Researcher: The target is a DUF2158 domain-containing protein from Bacteroidota.

Target sequence: MAKYTIRDFAKGDQVYHLSNSKLKMVVVEVLTDENEISCRWVDNDGRTQSVRFITEELGKTDDLRPRLKTITKI

Starting nanobody, numbered sequentially: EVQLVESGGGTVQPGGSLRLSCEVSGTISNILAMGWDRQAPGKQRELVATISSRGRANYADSVKGRFAISRDKDKNTVYLEMNNLKPEDTAVYYCDVLKSSGGGGGPSLSWGQGTQVTVSS

Modeller: All structures and outcomes here are inferred by computation, not measured.

Researcher: Compare the L32->M variant with the starting nanobody: which is predicted to bind more tightly?

Modeller: Neither; they look equivalent. M32 in CDR1 rests against target V42, whereas the starting design has no reliable pose. That hydrophobic contact brings no clear gain, so L32 stays.

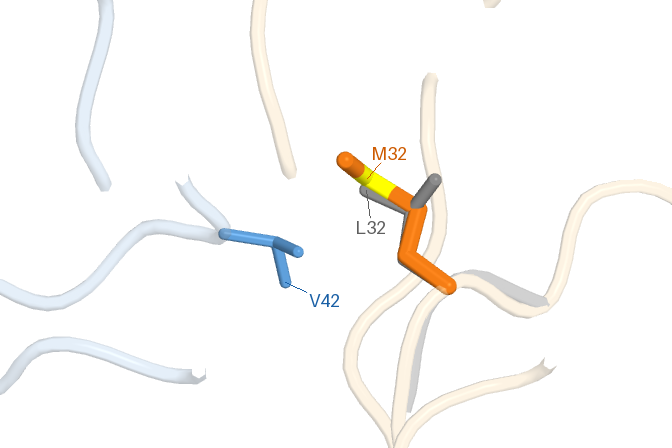
L32->M beside target V42, with the old side chain gray, the new one orange and target residues blue. These views use one predicted model apiece and draw its polar contacts as dashes; some don't hold up in repeat predictions, and the text doesn't count them.

Researcher: How does P107->E in CDR3 affect recognition?

Modeller: Predicted recognition suffers. Neither version docks convincingly, so contacts cannot explain why. Proline stays.

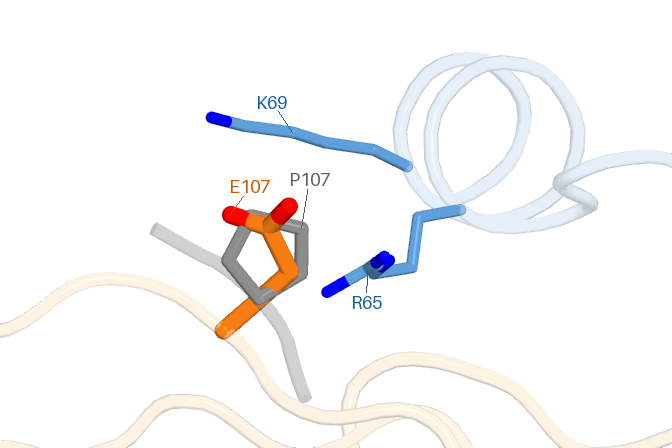
P107->E near target R65 and K69, with the old binder laid onto the new pose.

Researcher: R56->T in CDR2: keep or toss?

Modeller: Either; predicted binding is about the same. The pose is uncertain with or without the positive charge, and the parent sequence keeps R56.

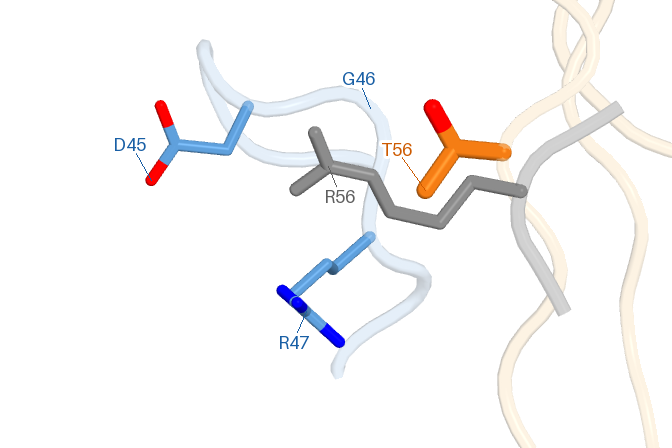
R56->T with target D45, G46 and R47.

Researcher: Which binds more tightly, the N58->Q variant or the parent sequence?

Modeller: The variant, by prediction. A credible pose emerges, with Q58 in CDR2 hydrogen-bonding to the backbone of target T48. The extra methylene probably lets the amide reach that strand. Q58 is carried forward.

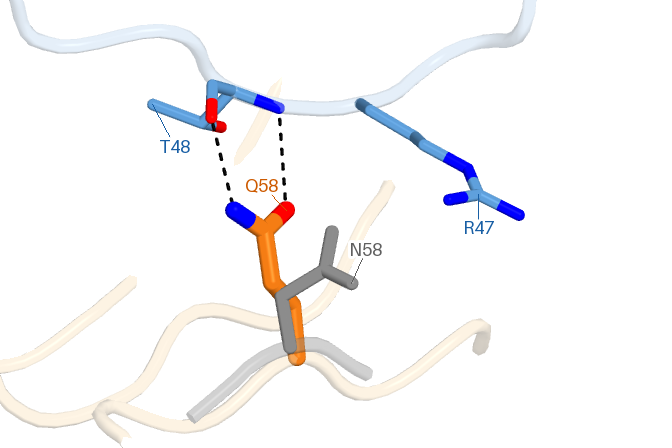
N58->Q with target R47 and T48.

Researcher: What does P107->L do to recognition?

Modeller: It suffers in the prediction. P107 now lies against target K24, M25 and V26, and its backbone hydrogen-bonds to target Q14. With leucine the pose becomes unreliable, suggesting that proline's ring helps shape the loop. P107 stays.

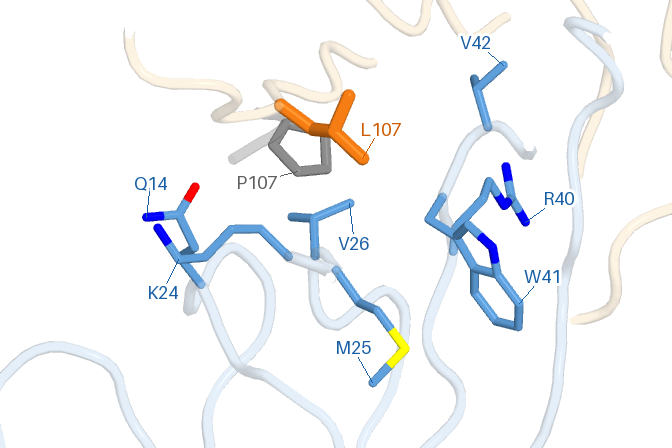
P107->L with target Q14, K24, M25, V26, R40, W41 and V42.

Researcher: S101->G: keep or toss?

Modeller: Toss; predicted binding worsens. S101 in CDR3 hydrogen-bonds to target Q14, while the glycine variant has no dependable pose. Removing the hydroxyl and loosening an already glycine-rich loop could both contribute.

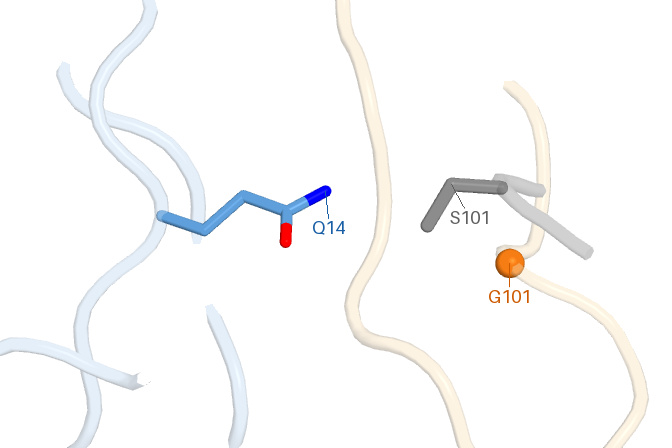
S101->G with target Q14.

Researcher: How does L98->I + G105->A compare with the parent sequence?

Modeller: The variant is predicted to bind more tightly. In CDR3, L98 contacts target W41 and V42, while I98 contacts R40 and V42. The backbone hydrogen bond at binder position 105 moves from target Q14 to T61. Branching may suit the strand surface, and alanine may steady the loop, but neither edit can be credited alone. Both are kept.

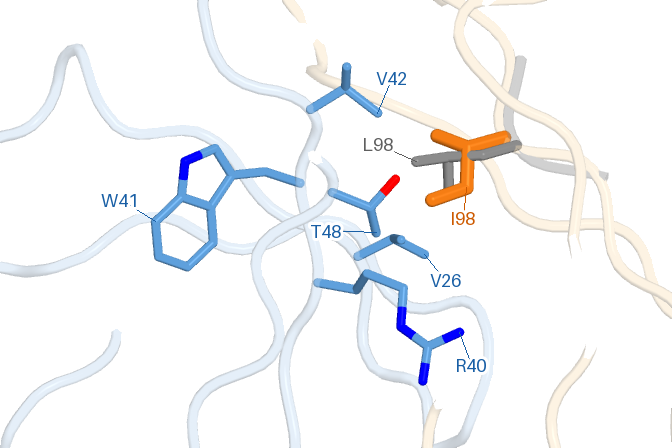
L98->I with target V26, R40, W41, V42 and T48.

Researcher: Could you help me understand the effect of G104->E + G106->E?

Modeller: Predicted recognition suffers badly. These CDR3 glycines make backbone hydrogen bonds to target K24 and Q14, respectively, and with the glutamates no convincing pose remains. Crowding or charge repulsion might be responsible, though the edits cannot be separated. Both are dropped.

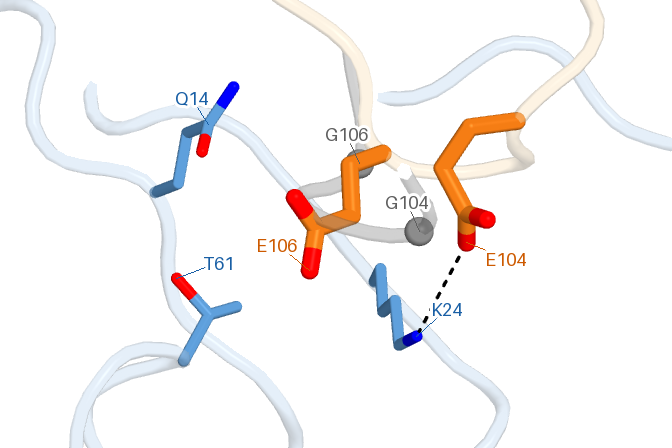
G104->E + G106->E with target Q14, K24 and T61.

Researcher: R56->E: keep or toss?

Modeller: Keep; predicted binding improves. R56 hydrogen-bonds to the backbone of target D45 but presses against target R47, another positive charge. E56 only grazes D45, so relief of repulsion is a likelier cause than a new bond. Binder L109 also gains contact with target K11.

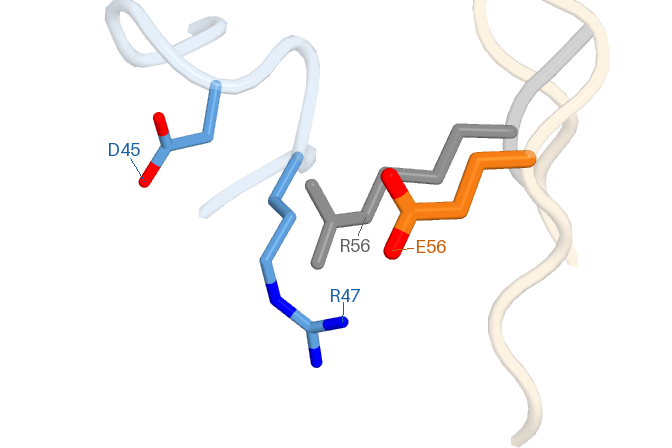
R56->E with target D45 and R47.

Researcher: Which binds more tightly, the Q58->V variant or the parent sequence?

Modeller: The parent sequence is predicted to, so Q58 stays. Valine still touches target R47 but cannot make glutamine's hydrogen bond to the T48 backbone. Binder T50, S52 and R54 gain hydrogen bonds, apparently too little compensation, as binder Q39, I98 and P107 lose contacts with target E29, V42 and W41, respectively.

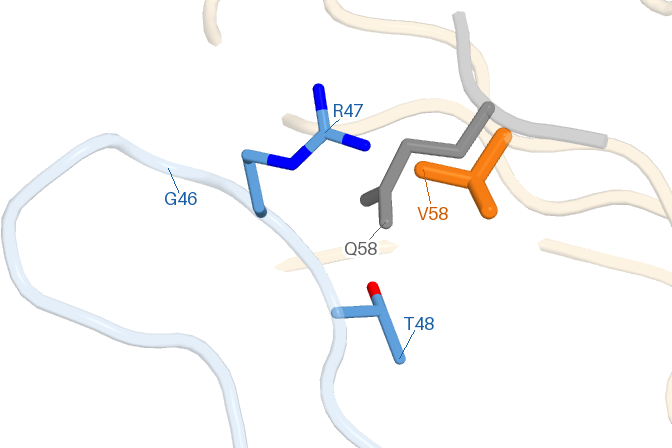
Q58->V with target G46, R47 and T48.

Researcher: How does G106->N affect recognition?

Modeller: Predicted recognition falls sharply, so G106 stays. Its backbone hydrogen bond to target Q14 disappears, and asparagine merely brushes target Q14, K24 and T61. Binder L47, P107 and L109 lose packing too. The loop probably needs glycine's small size or unusual backbone freedom here.

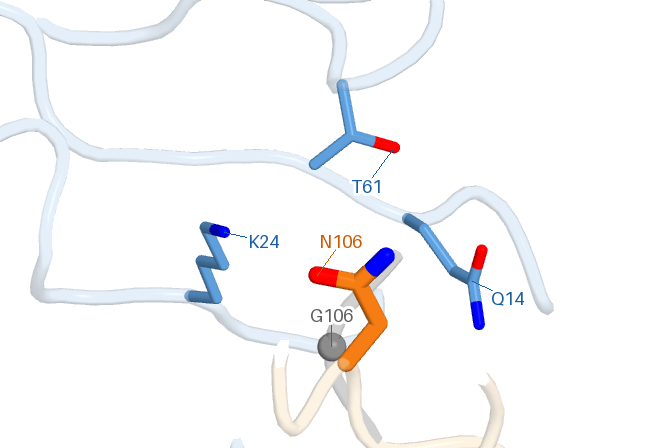
G106->N with target Q14, K24 and T61.

Researcher: T50->D: keep or toss?

Modeller: Toss; predicted binding is far worse. T50 in CDR2 sits against target T48, and with aspartate the pose is no longer trustworthy. Burying a charge at this neutral contact is probably costly.

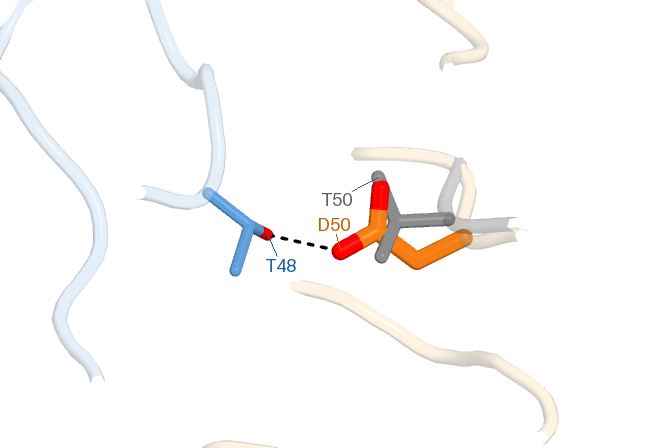
T50->D with target T48.

Researcher: How does S101->F compare with the parent sequence?

Modeller: The parent sequence binds more tightly in the prediction and is retained. Phenylalanine gives up serine's hydrogen bond and scarcely reaches target Q14, although the binder's A105 backbone now bonds to it. As with glycine, the missing hydroxyl may matter.

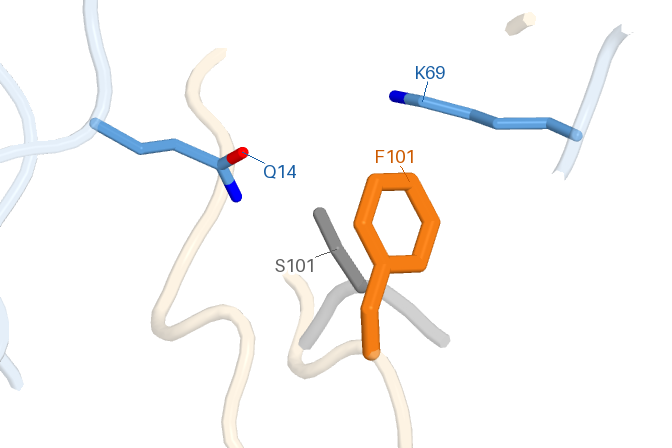
S101->F with target Q14 and K69.

Researcher: What does E56->I do to recognition?

Modeller: Predicted recognition is essentially the same, and E56 stays. Isoleucine only skims target D45 and R47. This suggests that shedding arginine matters more than gaining a negative charge. The earlier threonine may have shown no benefit because that design lacked a settled pose.

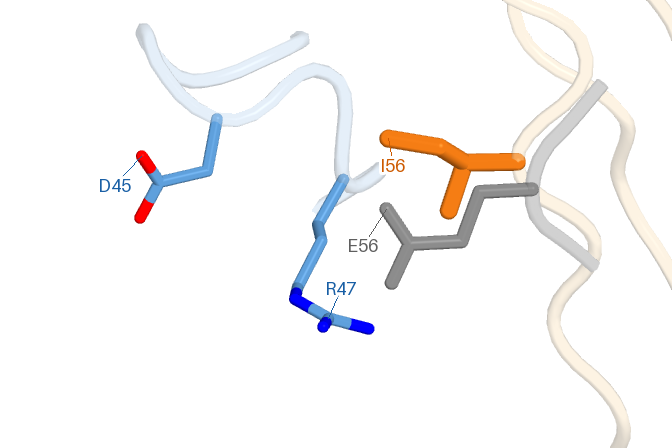
E56->I with target D45 and R47.

Researcher: P107->I: keep or toss?

Modeller: Toss; predicted binding worsens greatly. Isoleucine keeps proline's backbone bond to target Q14 and its packing on K24, M25, V26 and W41. However, binder S101, G104 and G106 lose their hydrogen bonds to the target. Proline seems to position its neighbours, a job that hydrophobicity alone cannot do.

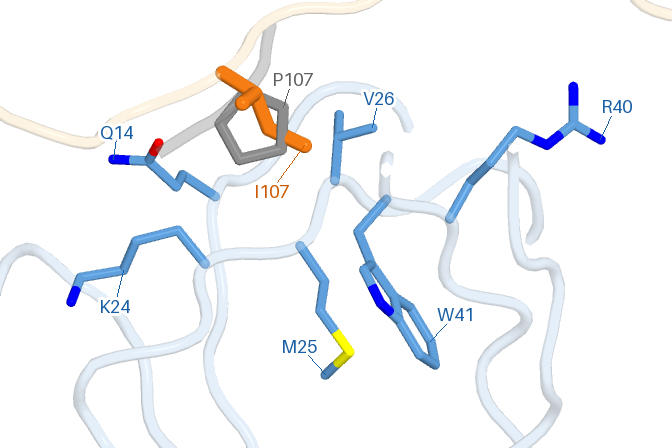
P107->I with target Q14, K24, M25, V26, R40 and W41.

Researcher: Which binds more tightly, G106->R + L109->D or the parent sequence?

Modeller: The parent sequence, by a wide predicted margin, so both edits are dropped. G106 bonds to target Q14, and L109 in CDR3 covers target K11, V26 and V28; the variant has no reliable pose. Losing that glycine and placing a charge against valines could each hurt.

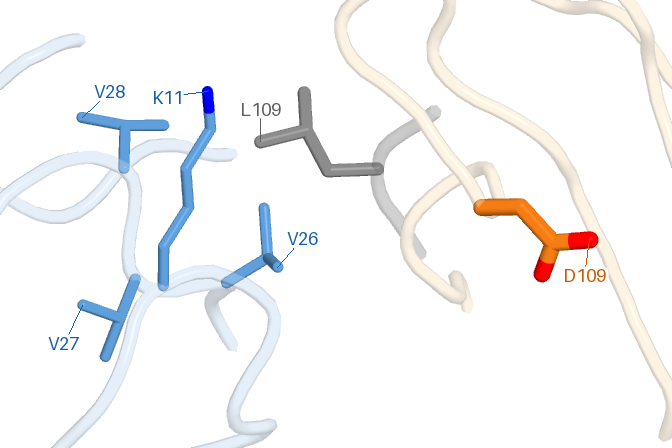
L109->D with target K11, V26, V27 and V28, the variant laid onto the earlier design's pose.

Researcher: And how does G104->Y affect recognition?

Modeller: Predicted recognition improves, and the edit is kept. Y104 preserves the backbone hydrogen bond to target K24 and adds packing against T61, D62, L64, R65 and P66, a short helix and the following loop. Binder G103 also gains a backbone bond to K24. The broad aromatic contact apparently outweighs binder P107's lost packing on target V26 and W41.

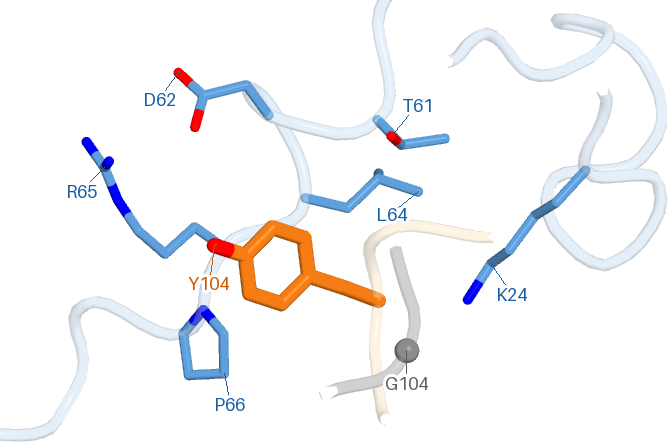
G104->Y with target K24, T61, D62, L64, R65 and P66.

Researcher: Which design is best overall?

Modeller: The one carrying R56->E + N58->Q + L98->I + G104->Y + G105->A. It has a confidently modelled interface and is predicted to bind far better than the start.

Final sequence: EVQLVESGGGTVQPGGSLRLSCEVSGTISNILAMGWDRQAPGKQRELVATISSRGEAQYADSVKGRFAISRDKDKNTVYLEMNNLKPEDTAVYYCDVIKSSGGYAGPSLSWGQGTQVTVSS

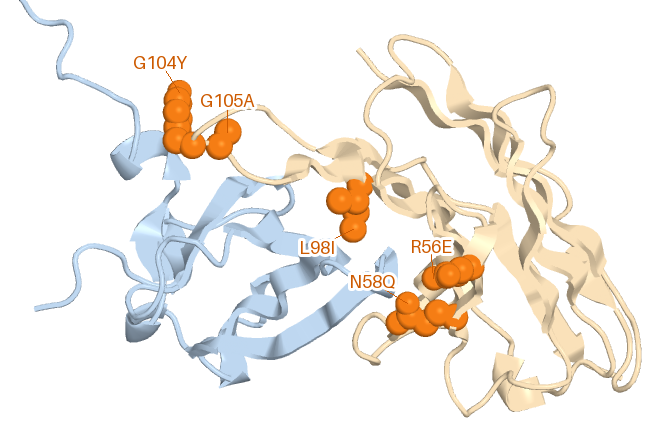
The final complex, with the target pale blue, the binder pale orange and side chains that differ from the start as orange spheres.

Researcher: What does this target want from a binder?

Modeller: The predictions favor a CDR3 whose backbone hydrogen-bonds to target Q14, K24 and T61, with glycine at binder position 106 and proline at 107. They favor an aromatic at 104 against the target's T61 to P66 stretch, and serine over glycine or phenylalanine at 101. Hydrophobic side chains carry further contacts: binder I98 on target R40 and V42, and binder L109 on target K11, V26 and V28.

In CDR2, they favor a neutral threonine at 50 against target T48 and a glutamine at 58 that reaches its backbone. The framework contributes too, though no edit probes it: binder D37 joins CDR3's D96 in salt bridges to target R40, and binder Q39 and Q44 hydrogen-bond to target E29 and E34, respectively.

The changes to avoid, on these predictions, are a positive charge at binder position 56 beside target R47, a negative charge at 50, and replacing G106 or P107, even with a side chain that appears to preserve the local contacts.